# Fitting a nanobody to a surface of acids and hydrocarbons

How do you bind a surface where acidic side chains sit among greasy ones? Covering a leucine is usually profitable, but covering an aspartate strips away its water, and the binder must offer a polar partner in return. That is the problem posed by this largely helical site on a bacterial ankyrin repeat domain-containing protein. Every structure and outcome we discuss is computed rather than measured.

Here is the target: MADDRDGTPPGGLNPNALTPADAARLLSKAGGKTVLADLIEADLADGAPTNADGTINLVHYAAWLVQGMARGD

And here is the starting nanobody: EVQLVESGGGLVKPGGSLRLSCAASGFPFSLSSLAWFRQAPGKEREFVSKISRRGNTHYADSVKGRFTISRDNAKNSLYLQMNSLRAEDTAVYYCARILRGIFGFDIIWGQGTLVTVSS

Co-folded model of the target and the binder:
Amino acid sequence: MADDRDGTPPGGLNPNALTPADAARLLSKAGGKTVLADLIEADLADGAPTNADGTINLVHYAAWLVQGMARGD
Amino acid sequence: EVQLVESGGGLVKPGGSLRLSCAASGFPFSLSSLAWFRQAPGKEREFVSKISRRGNTHYADSVKGRFTISRDNAKNSLYLQMNSLRAEDTAVYYCARILRGIFGFDIIWGQGTLVTVSS
């Protein structure tokens, strides 16, 4: 049974260390629009920030997206 | 108006090769991220490959090593070289422009070109 007492999301997701699939799922839910994991992986190939183990910090990724929008990409 | 017009689809035998082209107009092609998607009969449209404005590429695992995406900014054209084709590559292939948002991607689709891989 999921336990929310320390702020950890149910199901074992860690927003500081997400796989591309989990990041896609969380962003899709947050924005109400489907986010494809392959496009997140394409962003990683294009320089989006990752942790040393290749997982995604959601806040760092979102910041990178905002910067890219300012540059028109 | 944004236009993306694919060509180069056809019938090819397993193990064969095919090159798809996409002629683009109505937007600053050289500043845009471009992609190929495909939709097999009875399946949802799936990602194939993306190339950024800087030329960085990414491929779905199912096509990595067999497909090569490229762009020619002088001709406003996107290409997909498909080698070692398999029956499961049979699909309508779509050229796409990828527009990024904070919580998702907006995708502008071409009309599609049919690729059939069959003995």

Numbering runs sequentially along each chain, not by an antibody scheme. At the outset, the nanobody's CDR2 loop meets the target's Asp43 and Asp46, while CDR3 spreads across target residues including Leu39, Leu65 and the terminal Asp73. Each round mutates the best design so far and is judged against it.

## Round 1: Ser33Pro

We begin in CDR1 with Ser33Pro. The serine only grazes the target's Asp73.

Predicted binding is reduced, and serine stays. The mutant cannot be placed reliably on the target, so we have no contacts to interpret. Proline restricts the backbone and removes an amide hydrogen, which may disturb the loop.

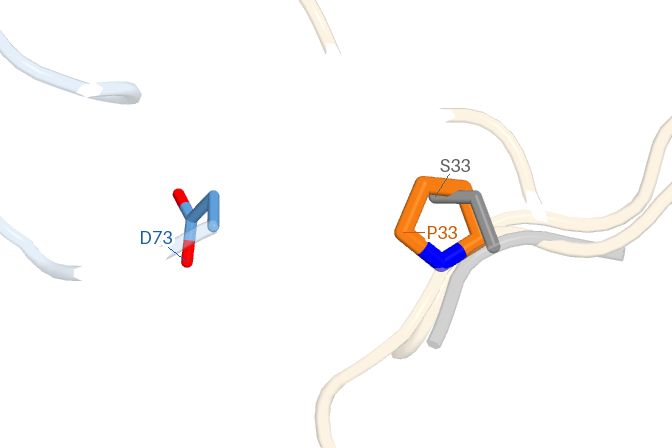
Ser33Pro near target Asp73, with the old side chain in gray, the new one in orange and the target in blue. These views use one predicted model apiece and draw its polar contacts as dashes; the text follows the consensus of the predictions, so the two can differ.

## Round 2: Phe105His

Phe105His changes a CDR3 ring that rests against the target's Val35, Leu39 and Asp43.

This design comes out far ahead in the prediction, and we carry it forward. Histidine still lies against Leu39 and now hydrogen bonds to Asp43. Elsewhere, the binder's Arg100 gains contacts with target Trp64 and Gly68, while its Arg53 loses a hydrogen bond to the backbone of target Arg71. The likely advantage is a compact ring that gives the carboxylate a partner, which phenylalanine cannot do.

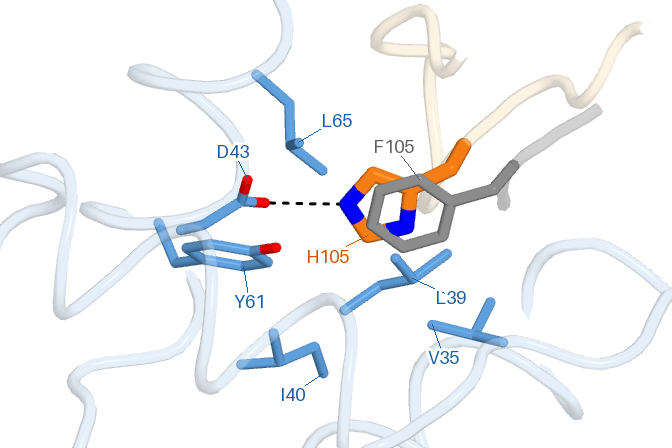
Phe105His among target Val35, Leu39, Asp43 and Tyr61.

## Round 3: His105Tyr

At the same position, His105Tyr replaces the ring that touches target Leu39 and bonds to Asp43.

The calculation disfavors it, so we keep histidine. Yet tyrosine hydrogen bonds to the target's Asp43, Tyr61 and Leu39 backbone, and reaches Val35 and Leu65. Meanwhile, the binder's Ile98 loses touch with Leu39. Perhaps the longer side chain crowds the site: more contacts need not mean a better fit.

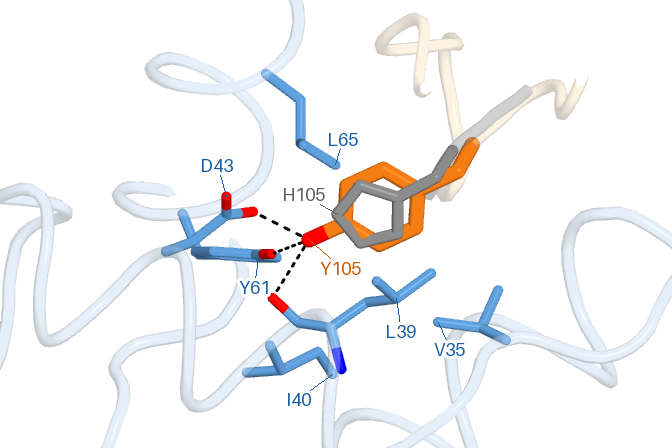
His105Tyr with target Leu39, Asp43, Tyr61 and Leu65.

## Round 4: Arg100Gln

Now consider Arg100Gln in CDR3. The arginine lies along the target's Trp64, Leu65 and Gly68 and forms a salt bridge with Asp73, but also sits near the positive charge of target Arg71.

Predicted binding is essentially unchanged, and arginine remains. Glutamine preserves the packing and hydrogen bonds to the backbone of Leu65 instead of Trp64. Removing the charge eliminates both an attraction and a repulsion, which may roughly cancel.

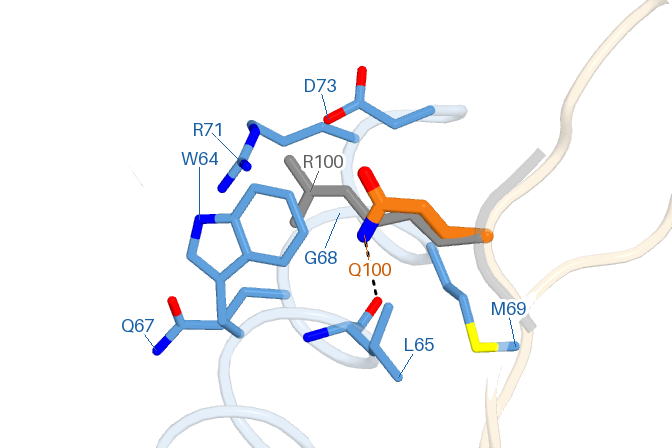
Arg100Gln beside target Trp64, Leu65, Arg71 and Asp73.

## Round 5: Ile107Phe

Ile107Phe puts an aromatic ring at a CDR3 position that just brushes the target's Leu39.

The two designs finish about level in the prediction, so isoleucine stays. Phenylalanine settles against Leu39, and the binder's His58 gains hydrogen bonds to target Asp38, but its Ile98 leaves Leu39. This looks like an exchange of contacts with little net gain.

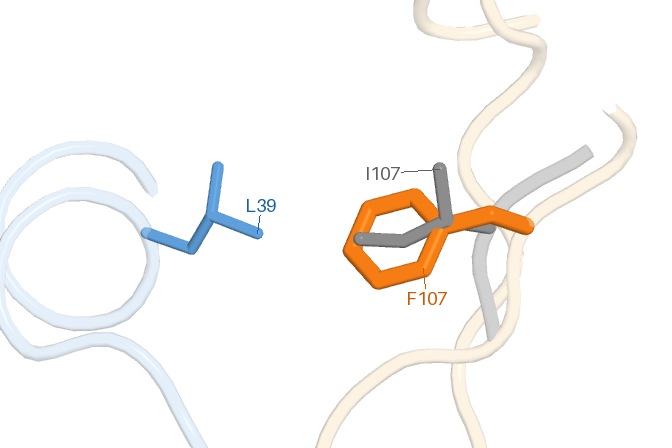
Ile107Phe next to target Leu39.

## Round 6: Leu99Asn

The CDR3 leucine changed by Leu99Asn leans on the target's Asp73.

The calculation has no clear preference, and we retain leucine. Asparagine touches the same aspartate without forming a hydrogen bond. Simply placing a polar group near an acid is apparently not enough.

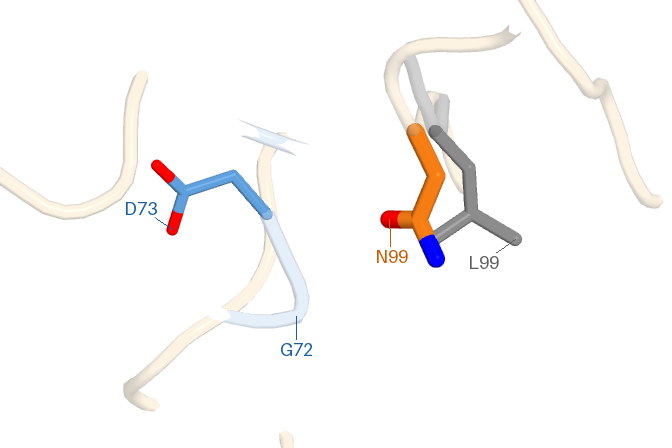
Leu99Asn with target Gly72 and Asp73.

## Round 7: Arg53His

Over in CDR2, Arg53His replaces an arginine that currently makes a salt bridge to the target's Asp73.

Predicted binding holds steady, and the mutation is set aside. Histidine makes only glancing contact with Asp73, suggesting that this salt bridge contributes little, perhaps because the binder's Arg100 already pairs with that residue.

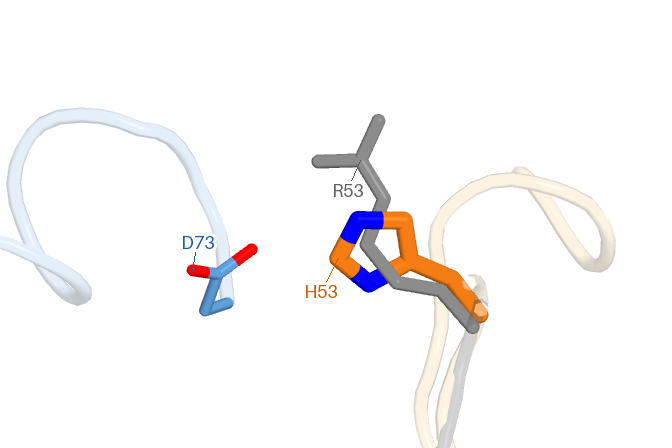
Arg53His near target Asp73.

## Round 8: Arg100Gly

Arg100Gly removes the side chain that runs past target Trp64, Leu65 and Gly68, pairs with Asp73 and approaches Arg71.

The mutant is predicted to bind more weakly and is dropped. Glycine retains only faint contact with the target's Met69 and Asp73. Since neutral glutamine is tolerated here, the cost probably comes from lost packing or a floppier loop more than from lost charge.

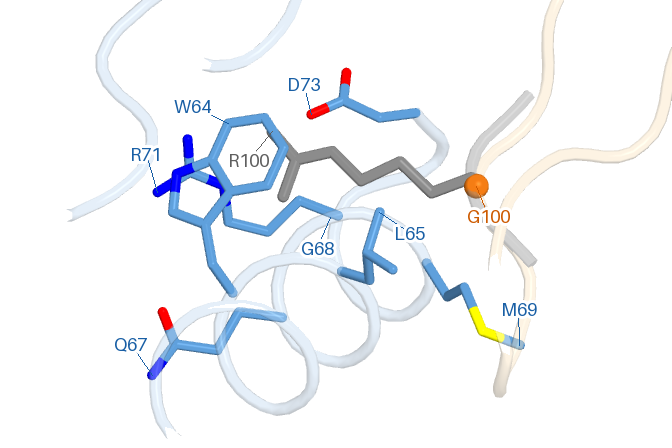
Arg100Gly opposite target Trp64, Leu65, Met69 and Asp73.

## Round 9: Arg100Lys

Arg100Lys swaps a broad guanidinium group for a small amine, at the same residue lying along target Trp64 and Leu65 near Arg71 and Asp73.

Predicted binding is improved, making this the best design so far. Lysine keeps the packing, along with the salt bridge and backbone hydrogen bond to Asp73. It gives up the bond to Trp64's backbone, but its charge is no longer close to Arg71. Plausibly, it retains the attraction that glutamine sacrifices while easing the repulsion.

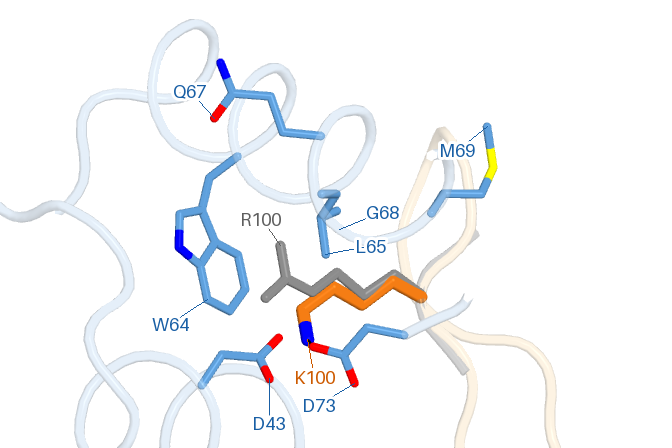
Arg100Lys alongside target Trp64, Leu65, Gly68 and Asp73.

## Round 10: Arg53His

Arg53His comes up again, now with Lys100 in the binder. In this background the arginine scarcely reaches the target's Asp73.

Neither design is superior by the score, so arginine stays. Histidine's contact is just as marginal. Seeing this in both backgrounds suggests that position 53 bears little of the load.

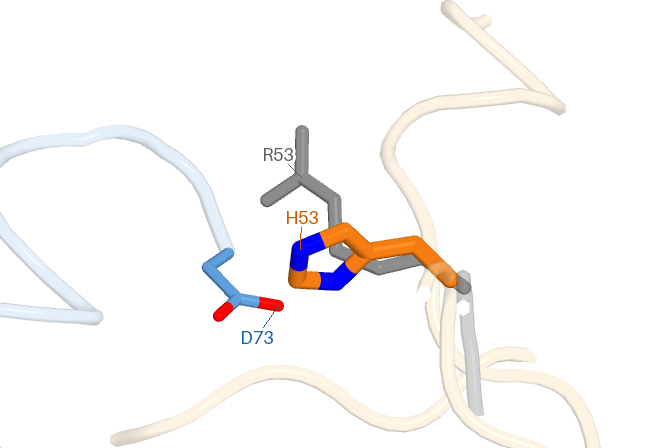
Arg53His and target Asp73.

## Round 11: His105Trp

His105Trp offers a larger ring that also carries a hydrogen bond donor. The histidine touches target Leu39 and bonds to Asp43, while its backbone bonds to target Lys33.

Tryptophan falls far behind in the prediction and is discarded. It keeps both bonds and adds contacts with the target's Val35, Leu36 and Ile40, but the binder's Ile98 again parts from Leu39. Taken with tyrosine, this suggests that bonding to Asp43 pays only when the ring is small enough to fit comfortably.

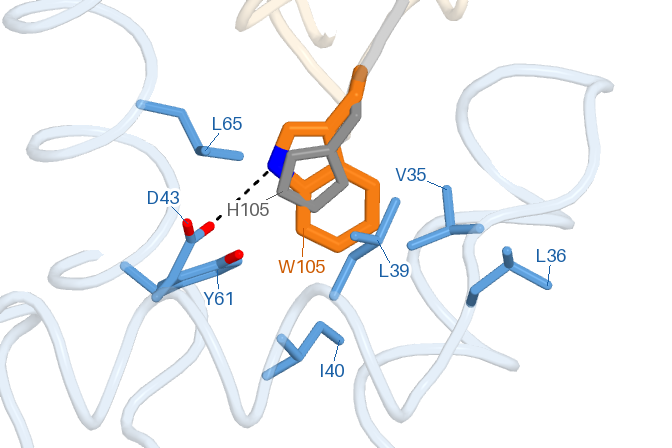
His105Trp among target Val35, Leu36, Leu39, Ile40 and Asp43.

## Round 12: Ile98Val

Ile98Val trims a carbon from the CDR3 residue that sits against the target's Leu39.

We see no real change in predicted binding and keep isoleucine. Valine still reaches Leu39, which probably explains the tolerance. The binder's Lys100 also ends up near target Arg71 without evident penalty, so that repulsion may be only part of the story at position 100.

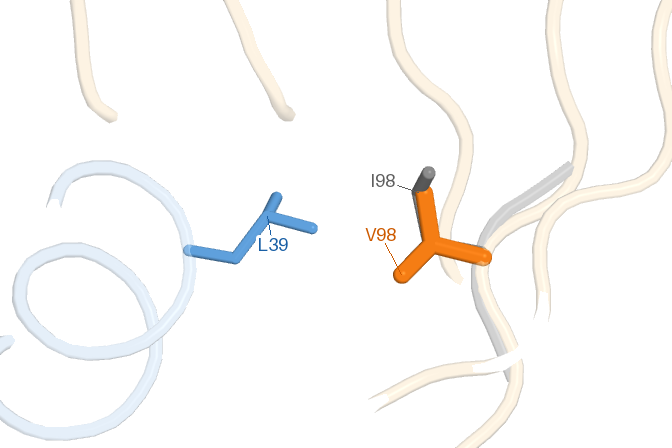
Ile98Val beside target Leu39.

## Round 13: Arg54Lys

Arg54Lys alters a CDR2 arginine that engages the target's Asp46 through a salt bridge and a hydrogen bond to its backbone.

The mutant is predicted to bind about as tightly, and it is not adopted. Lysine loses both interactions and merely skims Asp46. They may be worth little because water competes well for such charged groups.

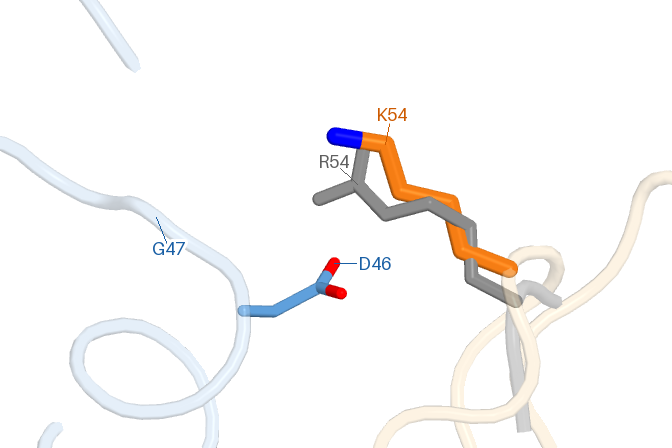
Arg54Lys with target Asp46 and Gly47.

## Round 14: Gly101Ile

Gly101Ile adds a branched side chain in CDR3, where glycine lightly touches the target's Leu65 and Met69.

The calculation favors this mutation, and it joins the best design so far. Isoleucine makes only slight contact with those residues and with target Lys33, so the contacts do not explain the gain. It might stiffen the loop in a useful shape, but that is conjecture.

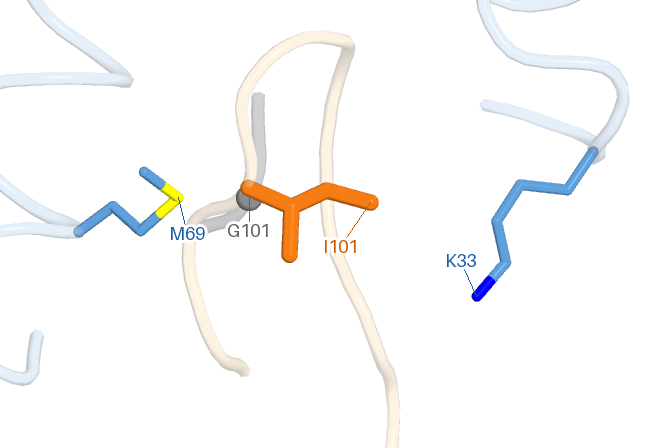
Gly101Ile near target Lys33 and Met69.

## Round 15: Ser52Lys

Ser52Lys brings a positive charge to a CDR2 position where serine nestles against the target's Asp46 and hydrogen bonds to it.

Predicted binding is sharply reduced, so serine stays. Lysine touches Asp46 but forms neither a hydrogen bond nor a salt bridge. The binder's Asn56 also loses its bond to Asp46, and its Lys50 comes away from target Ala42. The long side chain seems to disrupt a close arrangement of small polar groups.

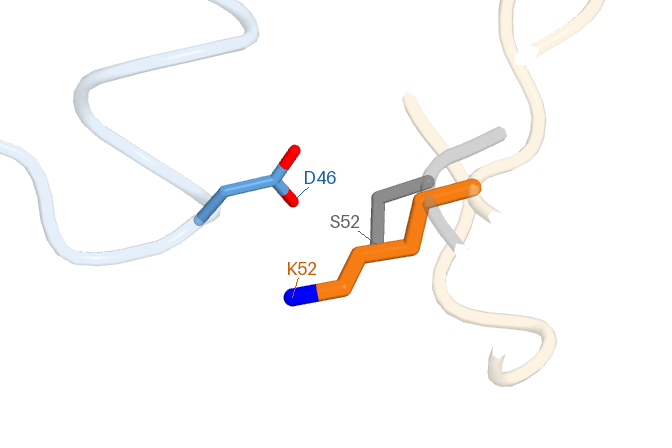
Ser52Lys next to target Asp46.

## Round 16: Ile102Thr

Ile102Thr introduces a hydroxyl at a CDR3 residue resting on the target's Val66.

Predicted binding is about the same, and isoleucine is retained. Threonine maintains the Val66 contact, while the binder's Lys100 picks up target Met69. Either branched side chain appears adequate here.

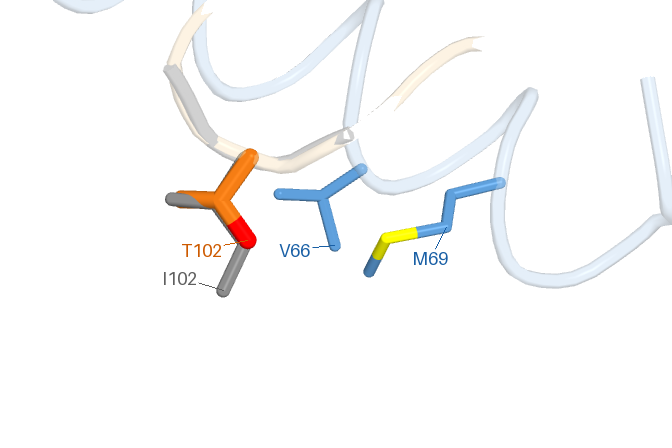
Ile102Thr with target Val66 and Met69.

## Arg100Lys/Gly101Ile/Phe105His: what this target wants

The best design overall carries Arg100Lys/Gly101Ile/Phe105His and is predicted to bind far more tightly than the starting nanobody, with a confidently modelled interface.

Its sequence is: EVQLVESGGGLVKPGGSLRLSCAASGFPFSLSSLAWFRQAPGKEREFVSKISRRGNTHYADSVKGRFTISRDNAKNSLYLQMNSLRAEDTAVYYCARILKIIFGHDIIWGQGTLVTVSS

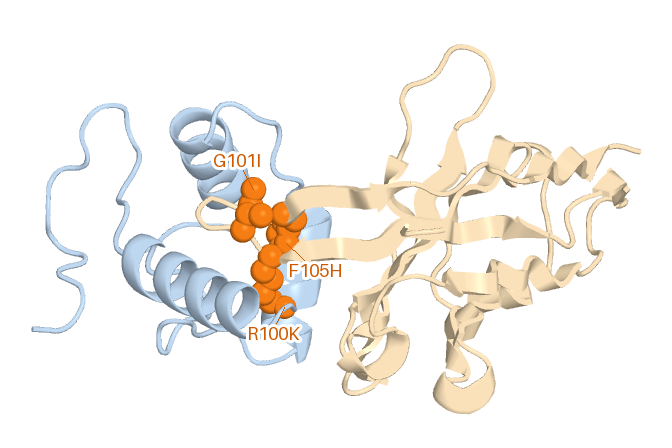
The whole final complex, with the target in pale blue, the binder in pale orange and the Arg100Lys/Gly101Ile/Phe105His side chains as orange spheres.

So what do the predictions favor? Above all, they favor a compact polar ring at binder position 105, where histidine covers target Leu39 and bonds to Asp43. At position 100 they favor a side chain long enough to lie along target Trp64 and Leu65, with lysine, which also pairs with Asp73, the best of those tried. At 101 they prefer isoleucine to glycine, for uncertain reasons.

In CDR2, they favor a small hydrogen bonding residue at 52, sharing target Asp46 with the binder's Asn56. The model also keeps the binder's Phe37, Phe47 and Phe103 against the target, and its Lys50 and Asp106 in salt bridges, though no round tests these. Binder positions 53, 54, 98, 99, 102 and 107 tolerate the mutations tried without benefiting.

The choices to avoid are proline at 33, lysine at 52, glycine at 100 and bulkier rings at 105. On this surface, the predictions reward giving an acid a partner of suitable size while keeping the neighboring hydrocarbon covered.